Researcher: The target is a bacterial addiction module toxin of the RelE/StbE family, or possibly one domain of it: MKVVWTEPARQDLRQIFEYIAEDSPKAASKLLSIIQERAVLLQDNPHMGRMGRVDGTRELVIAGTTYILPYRVKDNQIQILAVFHEARQWPETFELN

The starting design is an 88-residue minibinder: MSEEEGEILLKLFKKLEKEKDPNKMIELFEKAYKKLKKYEDEEALYVVAIFFQIFLPEIDVEKARKEFPDKDFEELAKAVEKIKERNQ

Co-folded model of the target and the binder:
């Protein structure tokens, strides 16, 4: 089952990289590598993330970081919906429905 | 990774924000790869390959090779393939 990054999730990654790389390109690069490596694990274990706050979604907590990947399993794909920093994300609802 | 390498990556990612044409996106990635290759920093090259795969997942590699027939594009394409090897 293939991991697919939605456009909002791709923009989240780009923005996170830019934010961190202004101070430390090395830290930004390491974070990106960790996020990608963990997301790929979903291909073998689509249900390894916890149940998401939005119905029909799950959330993969990226161990060793404070980032979370909301995702859903649909159309025989693992669709990454966003990349959230746990401390920055206290919405009443997700807009990525 | 050096400050110069970080600036190259930042310029790439800022340009990607506004770019929607897959062929122009490929040009941006390849140009960044060429610049970064001179630093011999596998970490920086890996970052380019990760973003290439994430932003251009459905690219027809054989068609792209014809439009970018140089060694640097071939190396970028192989790096992306290595990232995808777990899909086999």
């Amino acid at each position: 089952m293939k991991v697919v990054w939605t456009e909002p999730a791709r923009q989240d990654l780009r923005q996170i990289f830019e934010y961190i790389a202004e101070d430390s390109p090395k830290a930004a690069s390491k974070l990106l590598s960790i996020i990608q490596e963990r997301a790929v694990l979903l291909q073998d274990n689509p249900h390894m993330g916890r149940m998401g706050r939005v119905d029909g979604t799950r959330e993969l907590v990226i161990a060793g970081t404070t980032y979370i990947l909301p995702y859903r399993v649909k159309d025989n794909q693992i669709q990454i919906l966003a990349v959230f920093h746990e401390a920055r994300q206290w919405p009443e609802t997700f807009e990525l429905n | 990774m050096s400050e110069e390498e970080g600036e190259i990556l930042l310029k790439l990612f800022k340009k990607l924000e506004k770019e929607k044409d897959p062929n122009k996106m490929i040009e941006l990635f390849e140009k960044a790869y060429k610049k970064l290759k001179k630093y011999e920093d596998e970490e920086a090259l890996y970052v380019v390959a990760i973003f290439f795969q994430i932003f251009l997942p459905e690219i027809d590699v054989e068609k792209a090779r014809k439009e970018f027939p140089d060694k640097d594009f071939e190396e970028l394409a192989k790096a992306v393939e290595k990232i995808k090897e777990r899909n086999q």

How does it sit?

Modeller: Mainly through its first and third helices. On the first, Leu9, Leu10 and Phe13 cover the target's Phe17, Glu18 and Ala21, while Glu17 forms a salt bridge with target Arg14. On the third, Val47, Ile50, Phe51 and Ile54 lie along a largely hydrophobic patch including the target's Trp5, Leu13, Phe17 and Leu32. Every structure and every gain, loss or tie here is computed, not measured.

Researcher: The first step changes the binder's Leu9 to Phe, Lys14 to Gly and Phe55 to Arg. What happens?

Modeller: Predicted binding is about unchanged, so the start remains the incumbent, the best design so far. The pose shifts, but Phe9 still meets target Phe17, and Lys14 had little contact to lose. Arg55 keeps the old contact with target Arg10 despite their like charges.

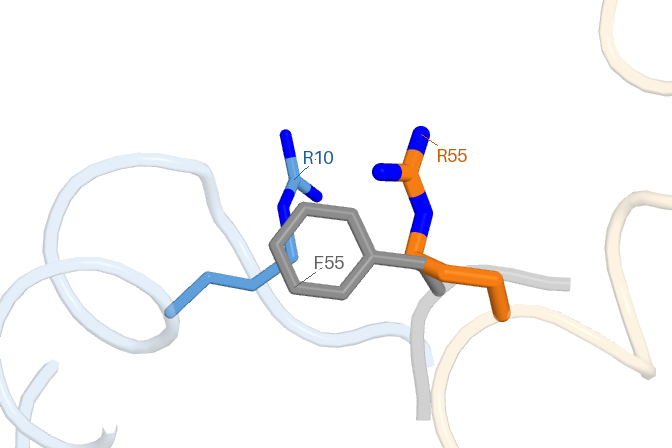
Phe55 to Arg beside target Arg10, with the old side chain gray, the new one orange and the target's residues blue. These views use one predicted model apiece and draw its polar contacts as dashes; the discussion ignores those that don't recur across predictions.

Researcher: What about Phe13 to Arg, Phe51 to Val and Ile54 to Thr?

Modeller: Together they are predicted to impair binding severely. No reliable pose emerges. The original residues covered the target's Trp5, Leu13, Phe17 and Leu32, so lost hydrophobic packing is a plausible cause, though no single replacement can be blamed.

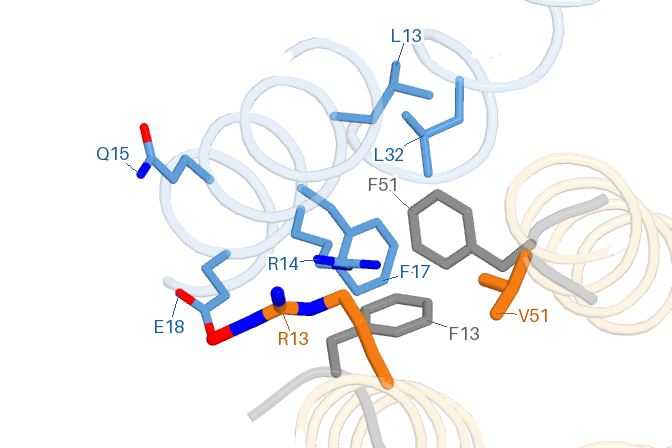
Phe13 to Arg and Phe51 to Val, with target Leu13, Arg14, Phe17 and Leu32.

Researcher: And Ile54 to Ser alone?

Modeller: It underperforms badly in silico. Ile54 rested against the target's Trp5 and Arg10, and with serine the binder cannot be placed confidently. A small polar side chain probably leaves that surface uncovered.

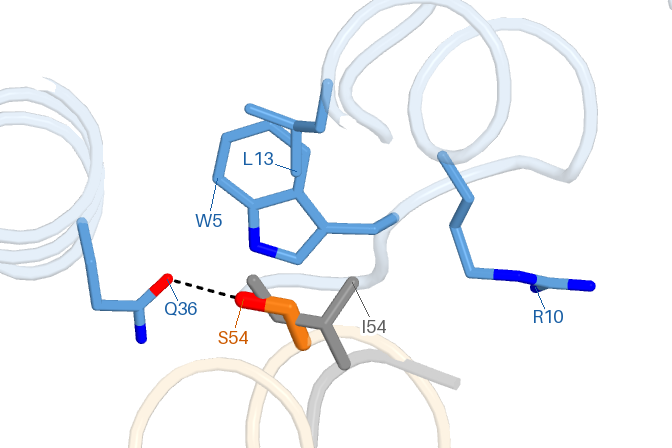
Ile54 to Ser, with target Trp5, Arg10, Leu13 and Gln36.

Researcher: How does Glu17 to Arg fare?

Modeller: It ties with the incumbent in silico, and is not kept. The salt bridge to target Arg14 gives way to like charges side by side, though packing persists. That bridge seems dispensable in this design.

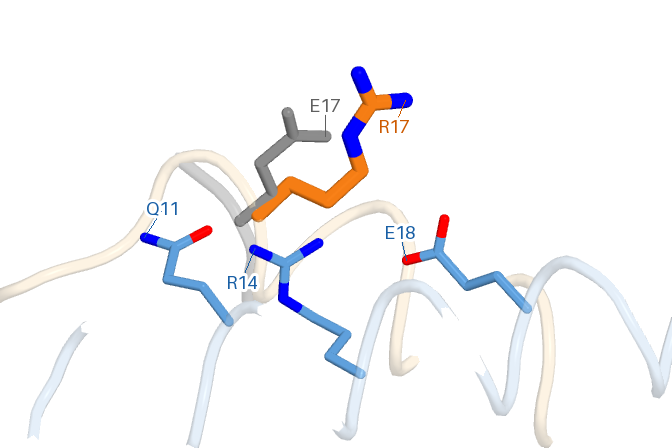
Glu17 to Arg, with target Gln11, Arg14 and Glu18.

Researcher: Leu10 to Lys, also on the first helix?

Modeller: Predicted binding stays about level. Lysine trades leucine's contacts with target Glu18 and Ala21 for Glu22, and binder Arg86 gains a salt bridge to target Glu37. The exchanges may cancel out, and the incumbent stands.

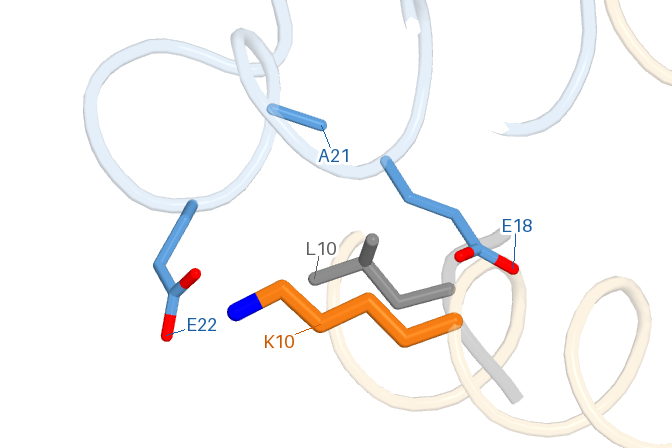
Leu10 to Lys, with target Glu18, Ala21 and Glu22.

Researcher: Pro57 to Lys, in the loop after the third helix?

Modeller: That is predicted to impair binding. Proline only grazed target Lys2, and lysine only grazes target Val3, so the contacts don't explain the loss.

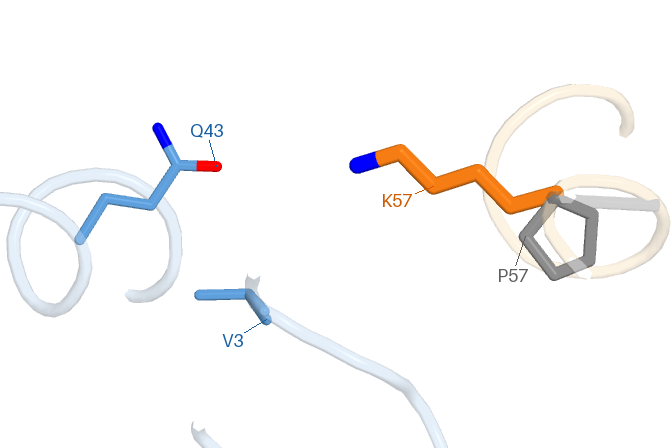
Pro57 to Lys, with target Val3 and Gln43.

Researcher: What does Ile54 to Glu do?

Modeller: In silico it underperforms by a wide margin. No dependable pose remains. Although target Arg10 offers an opposite charge, a carboxylate is presumably a poor substitute for isoleucine's hydrocarbon against target Trp5.

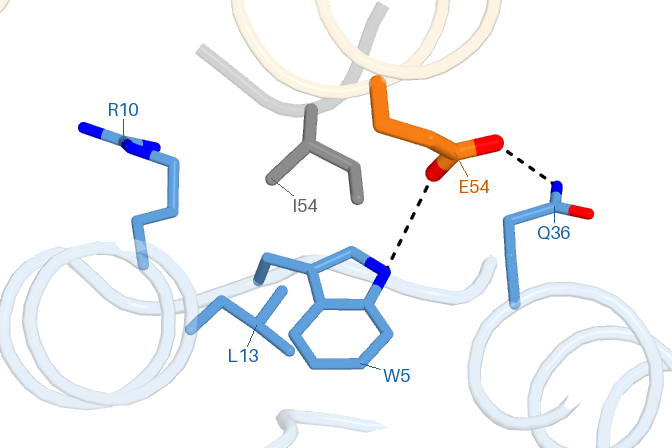
Ile54 to Glu, with target Trp5, Arg10, Leu13 and Gln36.

Researcher: Take Ser2 to Ala, Phe51 to Ser and Ile54 to His together.

Modeller: The combination is predicted to impair binding greatly, leaving the pose uncertain. Ser2 was marginal, so the likelier cause is putting polar groups where Phe51 and Ile54 covered the target's hydrophobic patch.

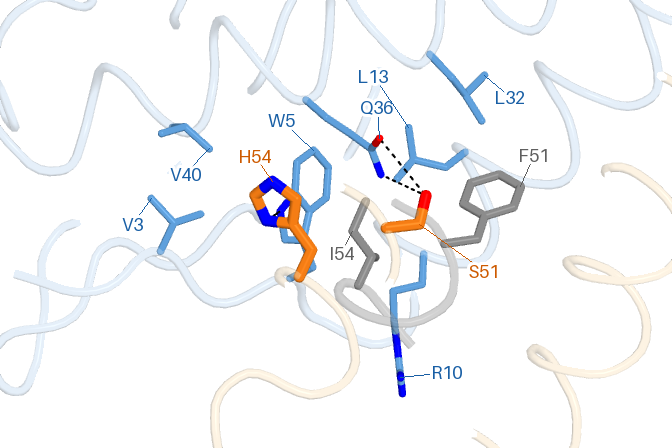
Ile54 to His and Phe51 to Ser, with target Trp5, Arg10, Leu13 and Leu32.

Researcher: And Val47 to Lys, Phe51 to Leu and Pro57 to Lys?

Modeller: This variant roughly matches the incumbent in silico, without displacing it. In a shifted pose, Lys47 leaves target Phe17 and Leu32 but keeps Ser29 and hydrogen-bonds to Ser33. Leu51 retains only target Leu32, and Lys57 reaches target Val4. Since Lys57 was unfavorable alone, its effect apparently depends on context.

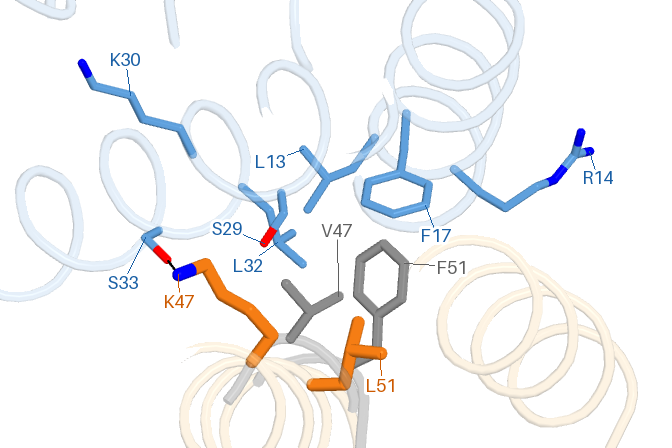
Val47 to Lys and Phe51 to Leu, with target Phe17, Ser29, Leu32 and Ser33.

Researcher: Met1 to Glu, at the binder's tip?

Modeller: It underperforms in silico. Methionine lay against target Pro25, whereas glutamate finds no lasting partner, and binder Phe51 loses target Leu13. A charged side chain may be ill suited to that nonpolar ring.

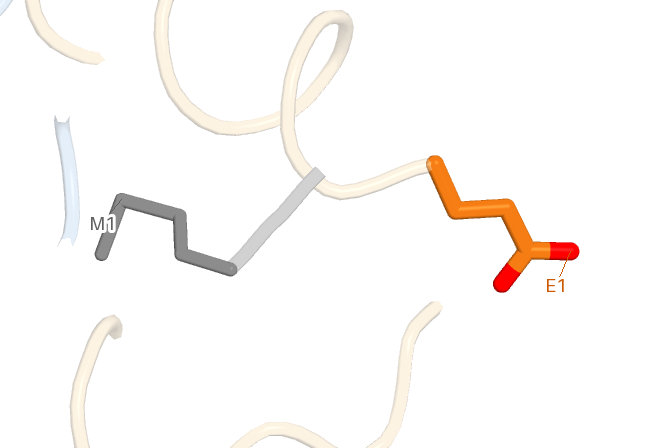
Met1 to Glu, with no target residue near enough to draw.

Researcher: What comes of Leu10 to Tyr?

Modeller: It is predicted to improve binding greatly, and becomes the incumbent. Leucine touched target Glu18 and Ala21; tyrosine spans target Phe17, Ala21 and Pro25. Its broad ring probably covers this nonpolar surface better than leucine or lysine. The pose also shifts: binder Met1 moves to target Ser29, Glu3 meets target Lys26, and Glu17 leaves target Arg14.

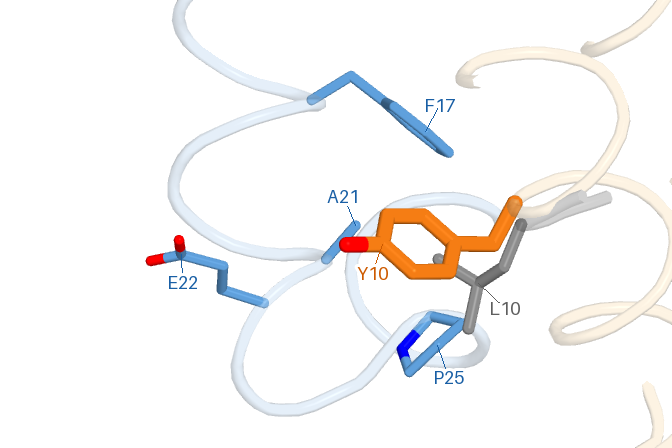
Leu10 to Tyr, with target Phe17, Ala21, Glu22 and Pro25.

Researcher: On that design, Ser2 to Ala, Glu17 to Ala and Ile54 to Phe?

Modeller: The set underperforms in silico. Ile54 had shifted onto target Leu13 and Arg14; Phe54 contacts target Trp5, Arg10 and Leu13, with a backbone hydrogen bond to Arg10. Neither alanine holds a contact, and binder Tyr10 loses target Phe17. The larger ring might disturb the fit, but its effect isn't isolated.

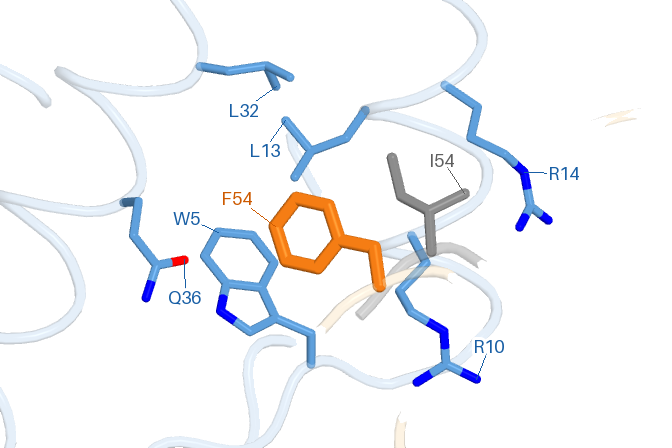
Ile54 to Phe, with target Trp5, Arg10, Leu13 and Arg14.

Researcher: Met1 to Tyr, Tyr10 to Ile and Phe13 to Lys?

Modeller: These are predicted to impair binding heavily. The complex has no trustworthy arrangement. Both binder rings that lay against target Phe17 are gone, which may be why, though the replacement at position 1 could contribute.

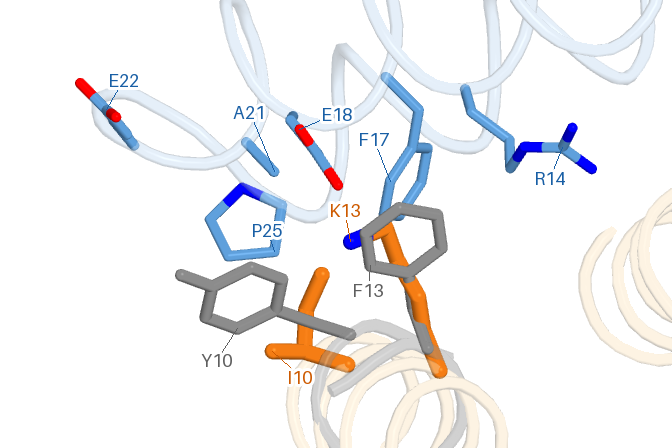
Phe13 to Lys and Tyr10 to Ile, with target Arg14, Phe17, Ala21 and Pro25.

Researcher: Phe13 to His, Phe51 to Met and Lys84 to Arg?

Modeller: This variant outperforms the incumbent in silico, and all three replacements carry forward. His13 keeps phenylalanine's packing on target Arg14, Phe17 and Glu18, adding a hydrogen bond to Arg14's backbone. Met51 preserves contact with target Phe17 and Leu32, while position 84 stays peripheral. Binder Tyr46 also gains a hydrogen bond to target Glu37, and Ile54 picks up target Arg10 and Leu32. A ring that both packs and hydrogen-bonds may help, but the credit belongs to the set.

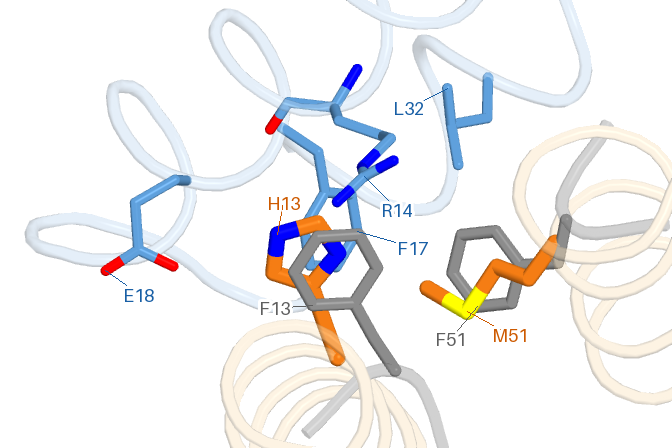
Phe13 to His and Phe51 to Met, with target Arg14, Phe17, Glu18 and Leu32.

Researcher: Gln88 to Thr, at the binder's C-terminus?

Modeller: Little changes in predicted binding, and Gln88 stays. Backbone hydrogen bonds from binder positions 86 and 88 to target Val3 disappear, as does Asn87's contact with target Trp5. The tail seems to contribute little.

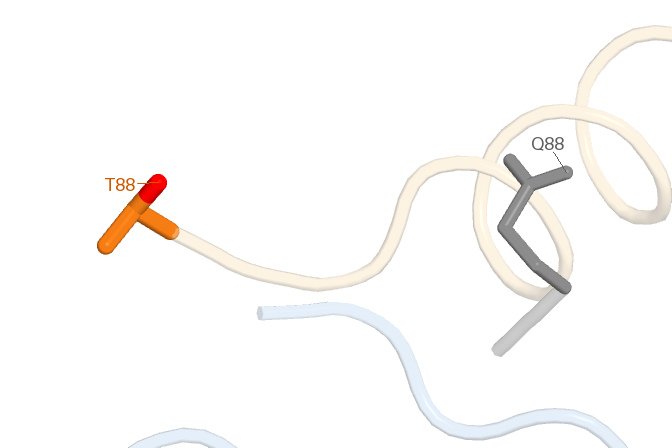
Gln88 to Thr, with no target residue near enough to draw.

Researcher: What about Glu17 to His?

Modeller: That replacement is predicted to impair binding. In the incumbent, Glu17 again forms a salt bridge with target Arg14, while histidine merely brushes target Glu18. Arginine was tolerated earlier and still packed on target Arg14, so losing the contact altogether may matter more than losing the charge.

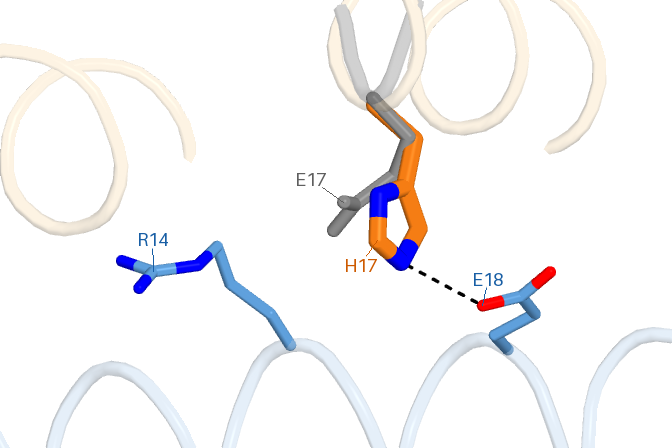
Glu17 to His, with target Arg14 and Glu18.

Researcher: And Val47 to Ala, on the third helix?

Modeller: It underperforms sharply in silico. Valine sat against target Ser29, and alanine yields no convincing pose. Lysine was tolerated here in an earlier combination, which suggests the position needs enough bulk to reach the target.

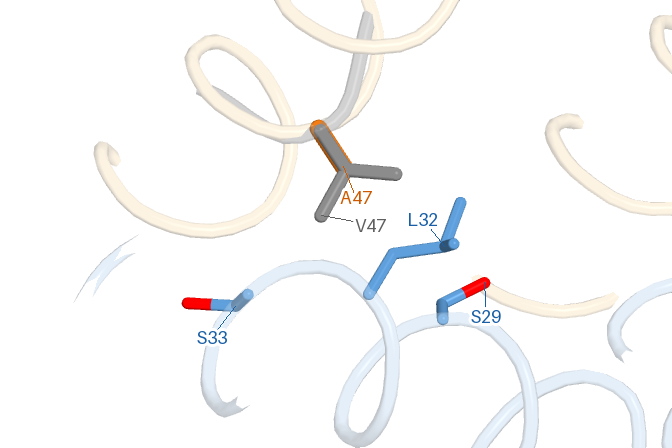
Val47 to Ala, with target Ser29, Leu32 and Ser33.

Researcher: Glu3 to Phe, Phe55 to Val and Arg84 to Ile?

Modeller: The trio is predicted to impair binding drastically, with no credible pose. Glu3 had packed against target Lys26 and Phe55 against target Arg14, while Arg84 hardly made contact. Short valine may not reach as phenylalanine or arginine did, but the causes can't be separated.

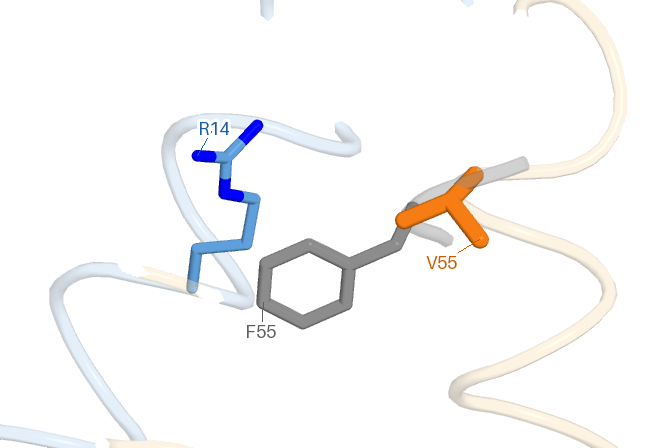
Phe55 to Val, with target Arg14.

Researcher: Which design comes out best overall?

Modeller: The one carrying Leu10 to Tyr, Phe13 to His, Phe51 to Met and Lys84 to Arg. It has a confidently modelled interface and far outperforms the start in silico: MSEEEGEILYKLHKKLEKEKDPNKMIELFEKAYKKLKKYEDEEALYVVAIMFQIFLPEIDVEKARKEFPDKDFEELAKAVEKIRERNQ

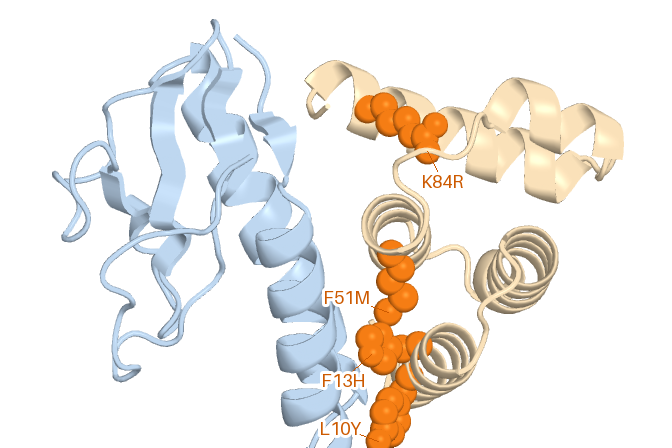
The final complex, with the target pale blue, the binder pale orange and the side chains that differ from the start as orange spheres.

Researcher: So what does this target want from a binder?

Modeller: The predictions favor rings on the first helix: tyrosine at position 10 over target Ala21 and Pro25, the clearest single gain, and histidine or phenylalanine at 13 against target Arg14 and Phe17. On the third helix, they favor isoleucine at 54 by target Leu13 and Leu32, a sizeable hydrophobic residue such as methionine at 51, and more bulk than alanine at 47. Around the edge, they support keeping Met1, Pro57 and a side chain at 17 that reaches target Arg14.

Above all, they disfavor serine or glutamate at 54 and alanine at 47. Lysine or arginine at 13 and valine or serine at 51 also look risky, though those appear only in combinations.